User: How can a nanobody grip a site where exposed backbone, prolines and hydrophobic side chains lie among charged residues? The target is a nitrogen fixation protein from Hyphomicrobiales.

Target: MRVAVASDDFLNVTGHAGKAVRFLVYEAEANVPPREVGRLDLAADLTIHEFRCDGPHPLFGMRAVIAGSAGAGFVRRLAEHGVETAITAERDPATAVSHWAAGTLAPPGPHDHEGGCGCNCG

Starting nanobody: QVQLQESGGGLVQAGGSLRLSCAASGYTVDDLIVGWYRQAPGKEREFVAAIAYDDRTRYADSVKGRFTISRDNAKNTVYLQMNSLKPEDTAVYYCAAVPEFGTPKSYWGQGTQVTVSS

Predicted complex (target, then binder):
């Protein structure tokens, strides 16, 4: 299973997935340490926030996207493409992927549901 | 870098079948997210089907049960089998792809015309 993790510094799980340009990409399966298989460094017009057309997108091929936060529009748009969004307080990318694959990923704190990225493709 | 060549379009009567092919070069298709899109006259381009690296497939509601996307890695080709065609399926069909890693760009084929007569 290929899982992307929003990671502005390529070190930590970061938020604002709809505006993020950087993602770590892992190969994951239950009960196996996840393996980093690549990285995404998106051009500004390929953030989900800016992606305005119907067409393929690197995140639309993932099984899931893990982030510190994401707007409802981001979550809905990825779901329309069959991609889960997982929001978490976990800061270590490999740990987050491992817990996601096991179904044990820590949720965000009570206020981590950051509002309102109106992600549209026009 | 990536070049996509569609083939298999044509004229078919309603209820008929066609198989579209998208041959890729410059990348292996298992390193690409590949999809089919279509544009009818006077309409915006719309999603038809996509296939992920692990062979997960996704379809537009309007084609579910009638169209099947598949991948043949040995031929570096993605297919769209279109059955039970309707006049509403008339469009130019585009294969499109994007790499899963790096600093990706989207790549589009030139399109192939599918015309379904009533």

Model: It has to cover nonpolar surface while leaving polar groups a partner or access to water. All structures here are computed, and each effect reflects a model's assessment of the interface rather than a measurement. Numbering is sequential along each chain, and the baseline is the best design so far.

User: What does p.Pro104Leu do in CDR3?

Model: It is predicted to diminish binding. Leucine keeps proline's contacts with target Leu40, Leu42 and Pro58, but binder Gly102 loses a backbone hydrogen bond to target Asp41. The extra bulk may displace the loop.

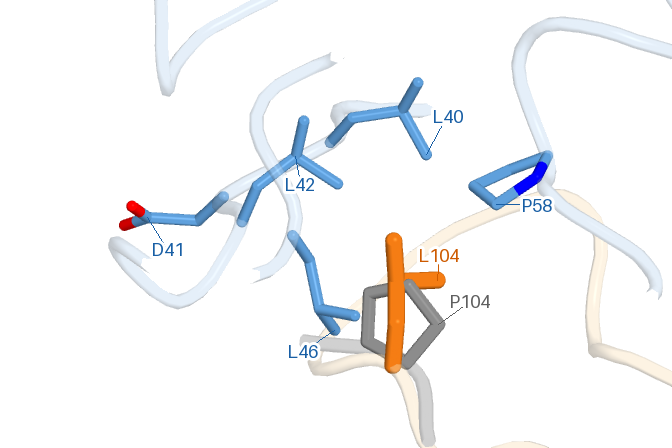
The p.Pro104Leu swap (old side chain gray, new orange) is shown with target Leu40, Asp41, Leu42 and Pro58 (blue). Only one of the repeated predictions is pictured each time, with dashes for its possible hydrogen bonds; the description keeps to bonds found in a majority of the models.

User: And p.Phe101Ile, in the same loop?

Model: Predicted binding holds steady, and phenylalanine stays. Isoleucine still meets target Val25 and Gly38 but misses Arg2 and Val37, so a smaller hydrophobic group seems sufficient.

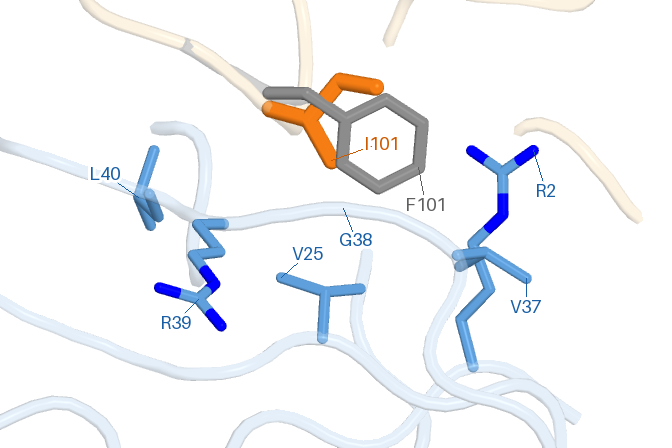
The p.Phe101Ile swap appears with target Arg2, Val25, Val37 and Gly38.

User: What about p.Arg56Met in CDR2?

Model: Little change is predicted, so it is not kept. Arginine hydrogen-bonds to the backbone of target Gly61 and Met62 but sits near positively charged Arg63. Methionine simply rests against that residue, perhaps trading those bonds for less repulsion.

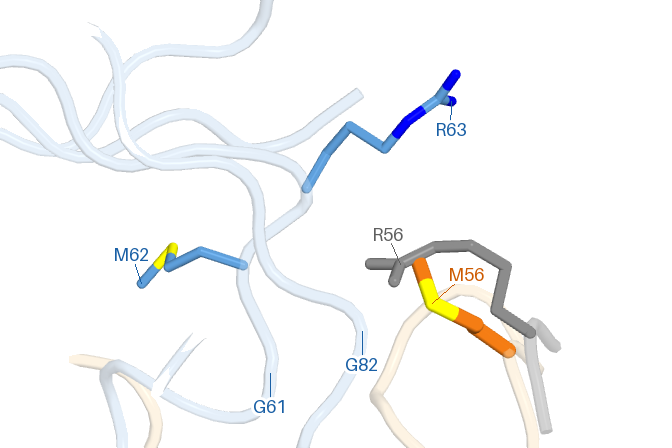
Target Gly61, Met62 and Arg63 accompany p.Arg56Met.

User: And p.Arg56Ser?

Model: Again, predicted binding is about level and the baseline stands. Serine makes no lasting target contact, suggesting arginine's net contribution is small here.

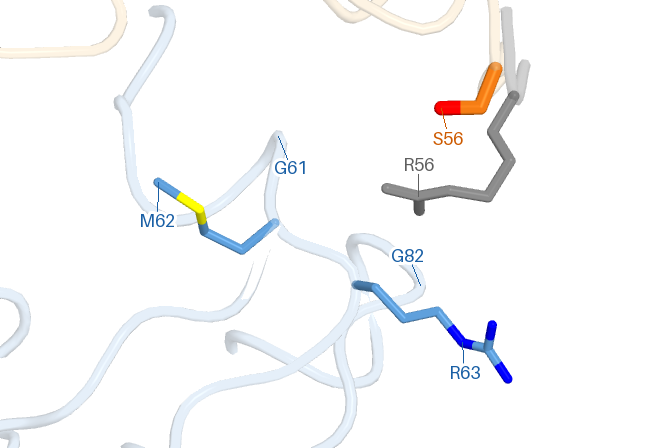
The p.Arg56Ser swap is drawn with target Gly61, Met62 and Arg63.

User: How does p.Glu100Ser fare in CDR3?

Model: It leaves predicted binding much the same and is set aside. A salt bridge to target Arg2 gives way to glancing contacts with Arg2, Val25, Leu40 and Met62. The charge pair appears dispensable.

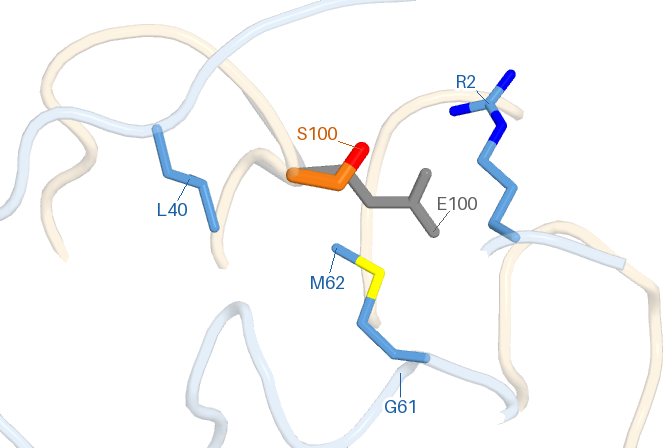
The p.Glu100Ser swap appears with target Arg2, Leu40 and Met62.

User: What of nearby p.Gly102His?

Model: This design is predicted to diminish binding. The backbone hydrogen bonds to target Arg39 and Asp41 survive, but binder Tyr37 and Phe47 lose contact with target Asp54. Glycine may allow a backbone shape that side chains strain.

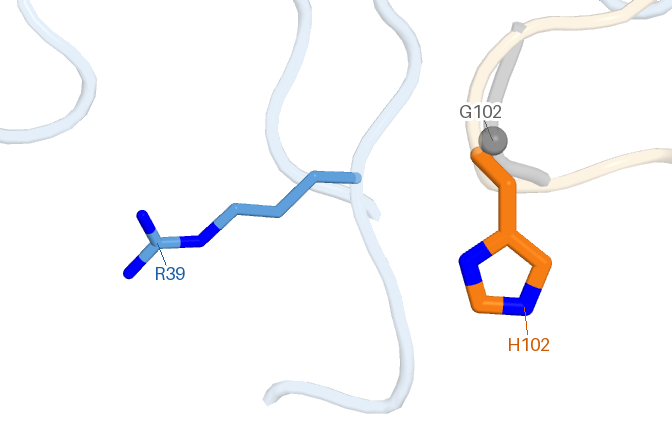
Target Arg39 is shown beside p.Gly102His.

User: And p.Pro99Phe, also in CDR3?

Model: Binding is predicted to diminish. Both residues only graze target Pro58, while binder Arg58 loses a hydrogen bond to the target's His81 backbone. Proline's role may be to hold the loop's shape.

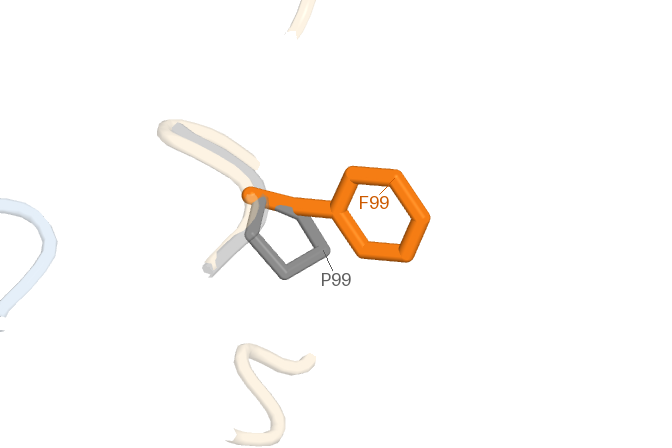
The p.Pro99Phe swap is shown alone.

User: What does p.Ile33Tyr do in CDR1?

Model: It is predicted to boost binding and becomes the baseline. Isoleucine lies against target Pro58 and Gly61, whereas tyrosine spans Pro56, Phe60 and Gly61. The broad ring probably covers this loop better, even though binder Arg58 again loses its bond to target His81.

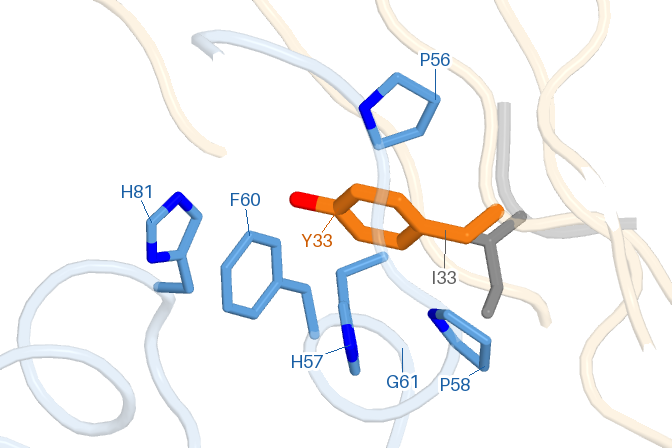
The p.Ile33Tyr swap appears with target Pro56, Pro58, Phe60 and Gly61.

User: How about p.Gly102Tyr in CDR3?

Model: It is predicted to diminish binding sharply. The backbone bonds to target Arg39 and Asp41 persist, so contacts don't explain the drop. Together with histidine, it suggests this position needs glycine's flexibility or small size.

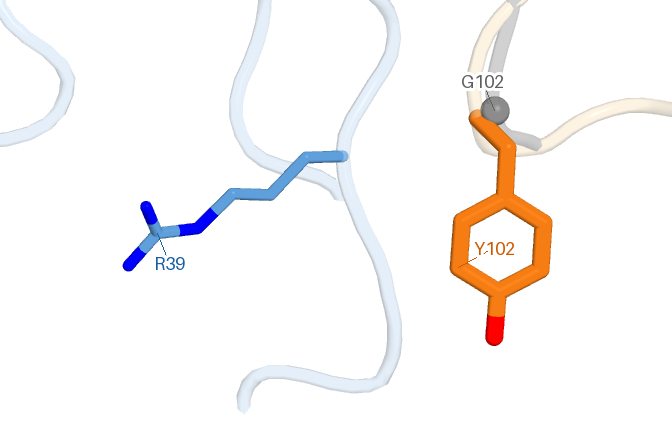
Target Arg39 is drawn beside p.Gly102Tyr.

User: What happens with p.Glu100Leu + p.Ser106Gln, both in CDR3?

Model: The pair is predicted to boost binding and joins the baseline. Leucine exchanges the salt bridge to target Arg2 for contact with Pro58, Gly61 and Met62. Where serine only brushes target Pro56, glutamine lies along Gly55 and Pro56 and hydrogen-bonds to the Asp54 and Pro56 backbone. Target Asp54 also leaves binder Tyr37 and Phe47 for a salt bridge with binder Arg45. Nonpolar coverage and longer polar reach may both help, but neither swap can be credited alone.

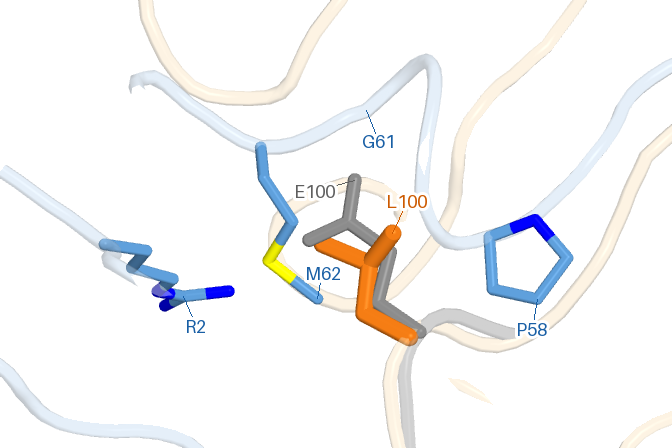
The p.Glu100Leu swap appears with target Arg2, Pro58, Gly61 and Met62.

User: And p.Thr103Lys in that loop?

Model: No real change is predicted, so threonine stays. Lysine makes fuller contact with target Asp41, but forms no salt bridge despite their opposite charges.

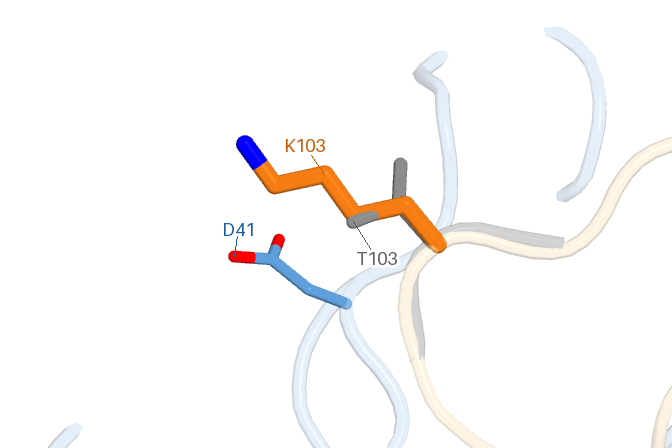
Target Asp41 accompanies p.Thr103Lys.

User: What about p.Asp30Phe in CDR1?

Model: Predicted binding is similar, and aspartate remains. A backbone hydrogen bond to target Arg2 is replaced by packing against that residue, apparently an even trade.

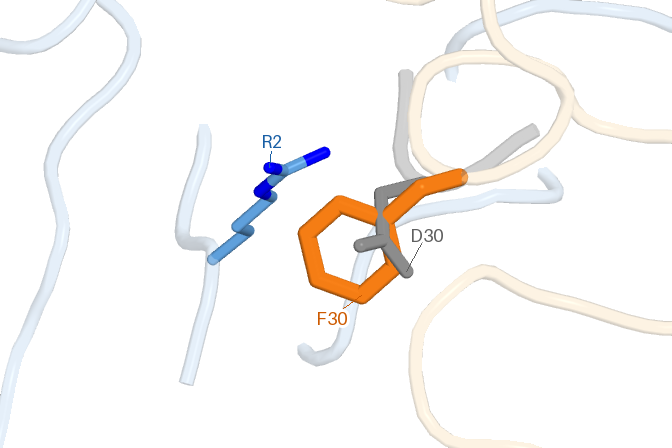
The p.Asp30Phe swap is shown with target Arg2.

User: How does p.Arg56Asn + p.Ala97Lys fare, across CDR2 and CDR3?

Model: This design is predicted to diminish binding greatly. Asparagine loses arginine's hydrogen bond to the target's Met62 backbone, while lysine, like alanine, hardly reaches target Pro56. Earlier tolerance at binder position 56 casts suspicion on lysine crowding the base of CDR3, but the effects aren't separated.

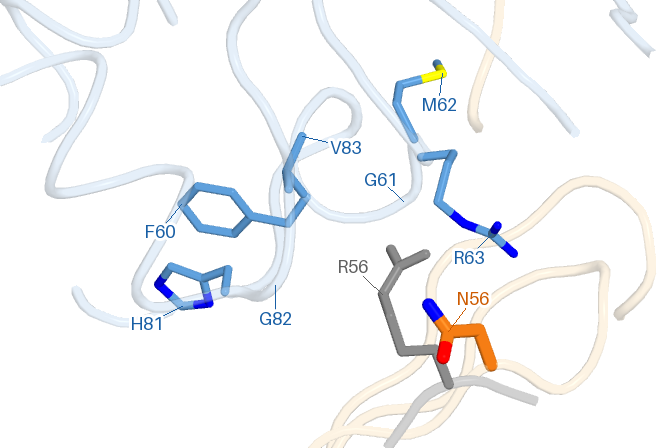
The p.Arg56Asn swap appears with target Gly61, Met62, Arg63 and Gly82.

User: And p.Tyr53Met in CDR2?

Model: Diminished binding is predicted. Tyrosine rests on target Met1 and Arg2 and hydrogen-bonds to the latter's backbone, whereas methionine keeps only the Arg2 packing. Binder Asp30 and Phe101 also let go of that arginine. Both ring and hydroxyl plausibly matter.

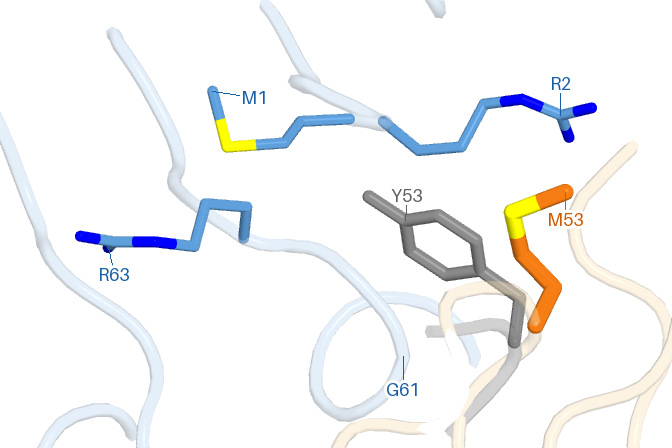
Target Met1 and Arg2 are drawn with p.Tyr53Met.

User: What does p.Pro104Gly do in CDR3?

Model: It is predicted to boost binding and is carried forward. Proline's packing against target Leu40, Leu42 and Pro58 fades to light touches on Leu42, Leu46 and Pro58, so contacts don't account for the gain. Glycine may let the loop relax, consistent with the setback from bulky leucine.

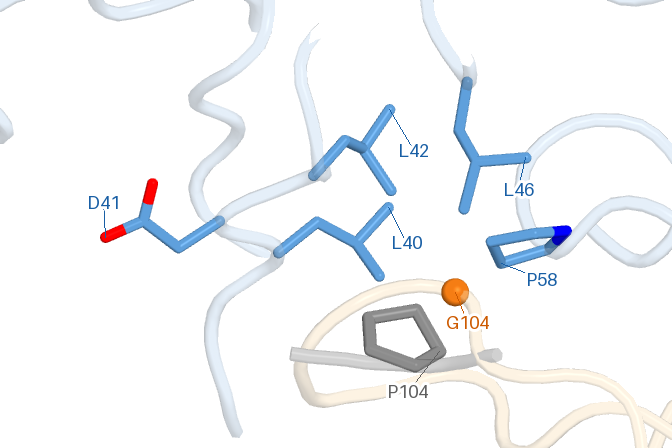
The p.Pro104Gly swap appears with target Leu40, Leu42, Leu46 and Pro58.

User: And p.Leu100Ile + p.Gly104Ser, in the same loop?

Model: Together they are predicted to diminish binding. Isoleucine keeps target Gly61 but trades Met62 for Arg2, and serine, like glycine, only skims the surface around target Leu42. Binder Gly102 loses its backbone bond to target Asp41. Either isoleucine's branching or serine's added side chain could distort the loop.

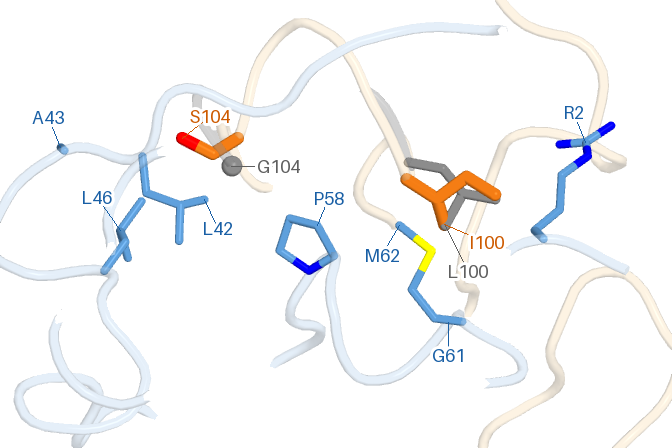
The p.Leu100Ile + p.Gly104Ser swaps are shown with target Arg2, Leu42, Gly61 and Met62.

User: What about p.Val98Leu, near the start of CDR3?

Model: Binding is predicted to diminish steeply. Both residues sit against target Pro56, His57 and Pro58, so the contacts offer no clear cause. Leucine may be too long for a snug space.

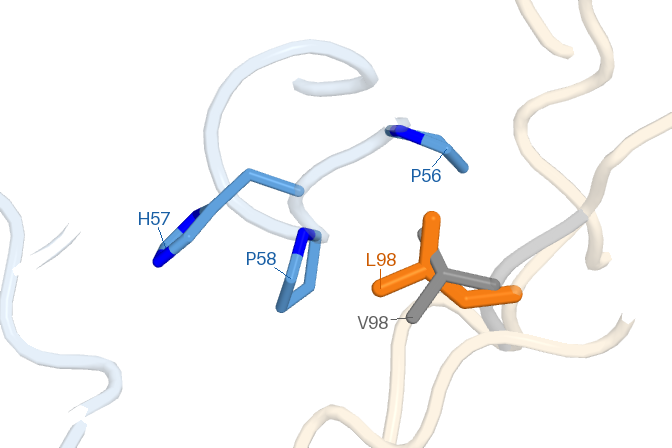
Target Pro56, His57 and Pro58 accompany p.Val98Leu.

User: Which design comes out best?

Model: The one carrying p.Ile33Tyr + p.Glu100Leu + p.Pro104Gly + p.Ser106Gln. That combination is predicted to boost binding greatly over the start, with a confidently modelled interface.

Its sequence: QVQLQESGGGLVQAGGSLRLSCAASGYTVDDLYVGWYRQAPGKEREFVAAIAYDDRTRYADSVKGRFTISRDNAKNTVYLQMNSLKPEDTAVYYCAAVPLFGTGKQYWGQGTQVTVSS

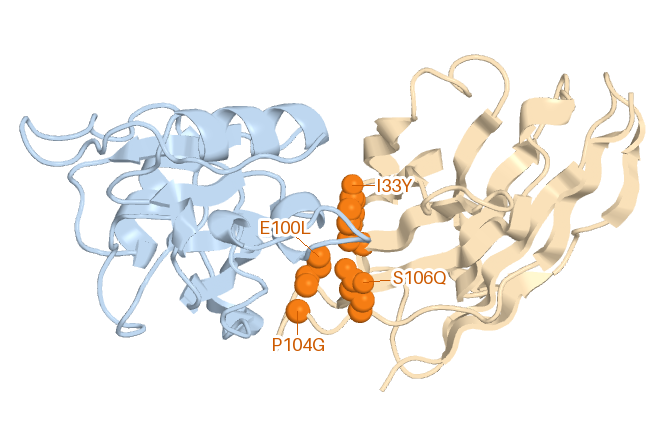
The final complex shows the target in pale blue and the binder in pale orange, with changed side chains as orange spheres.

User: So what does this target want from a binder?

Model: The predictions favor close coverage of the target's Gly55 to Met62 stretch. On the binder, that means an aromatic Tyr33, a compact Val98, and nonpolar Leu100 together with hydrogen-bonding Gln106, supported by framework Tyr37 and Trp108. They also favor bonds to exposed target backbone, from binder Tyr53 to target Arg2 and from binder Gly102 to target Arg39 and Asp41. Binder position 101 accepts either hydrophobic residue tried, while 30, 56 and 103 show some latitude.

CDR3 shape seems to matter alongside contact, with proline preferred at 99 and glycine at 102 and 104. The predictions argue against bulky replacements at those positions, lengthening Val98, giving up Tyr53 and, less certainly, placing lysine at 97.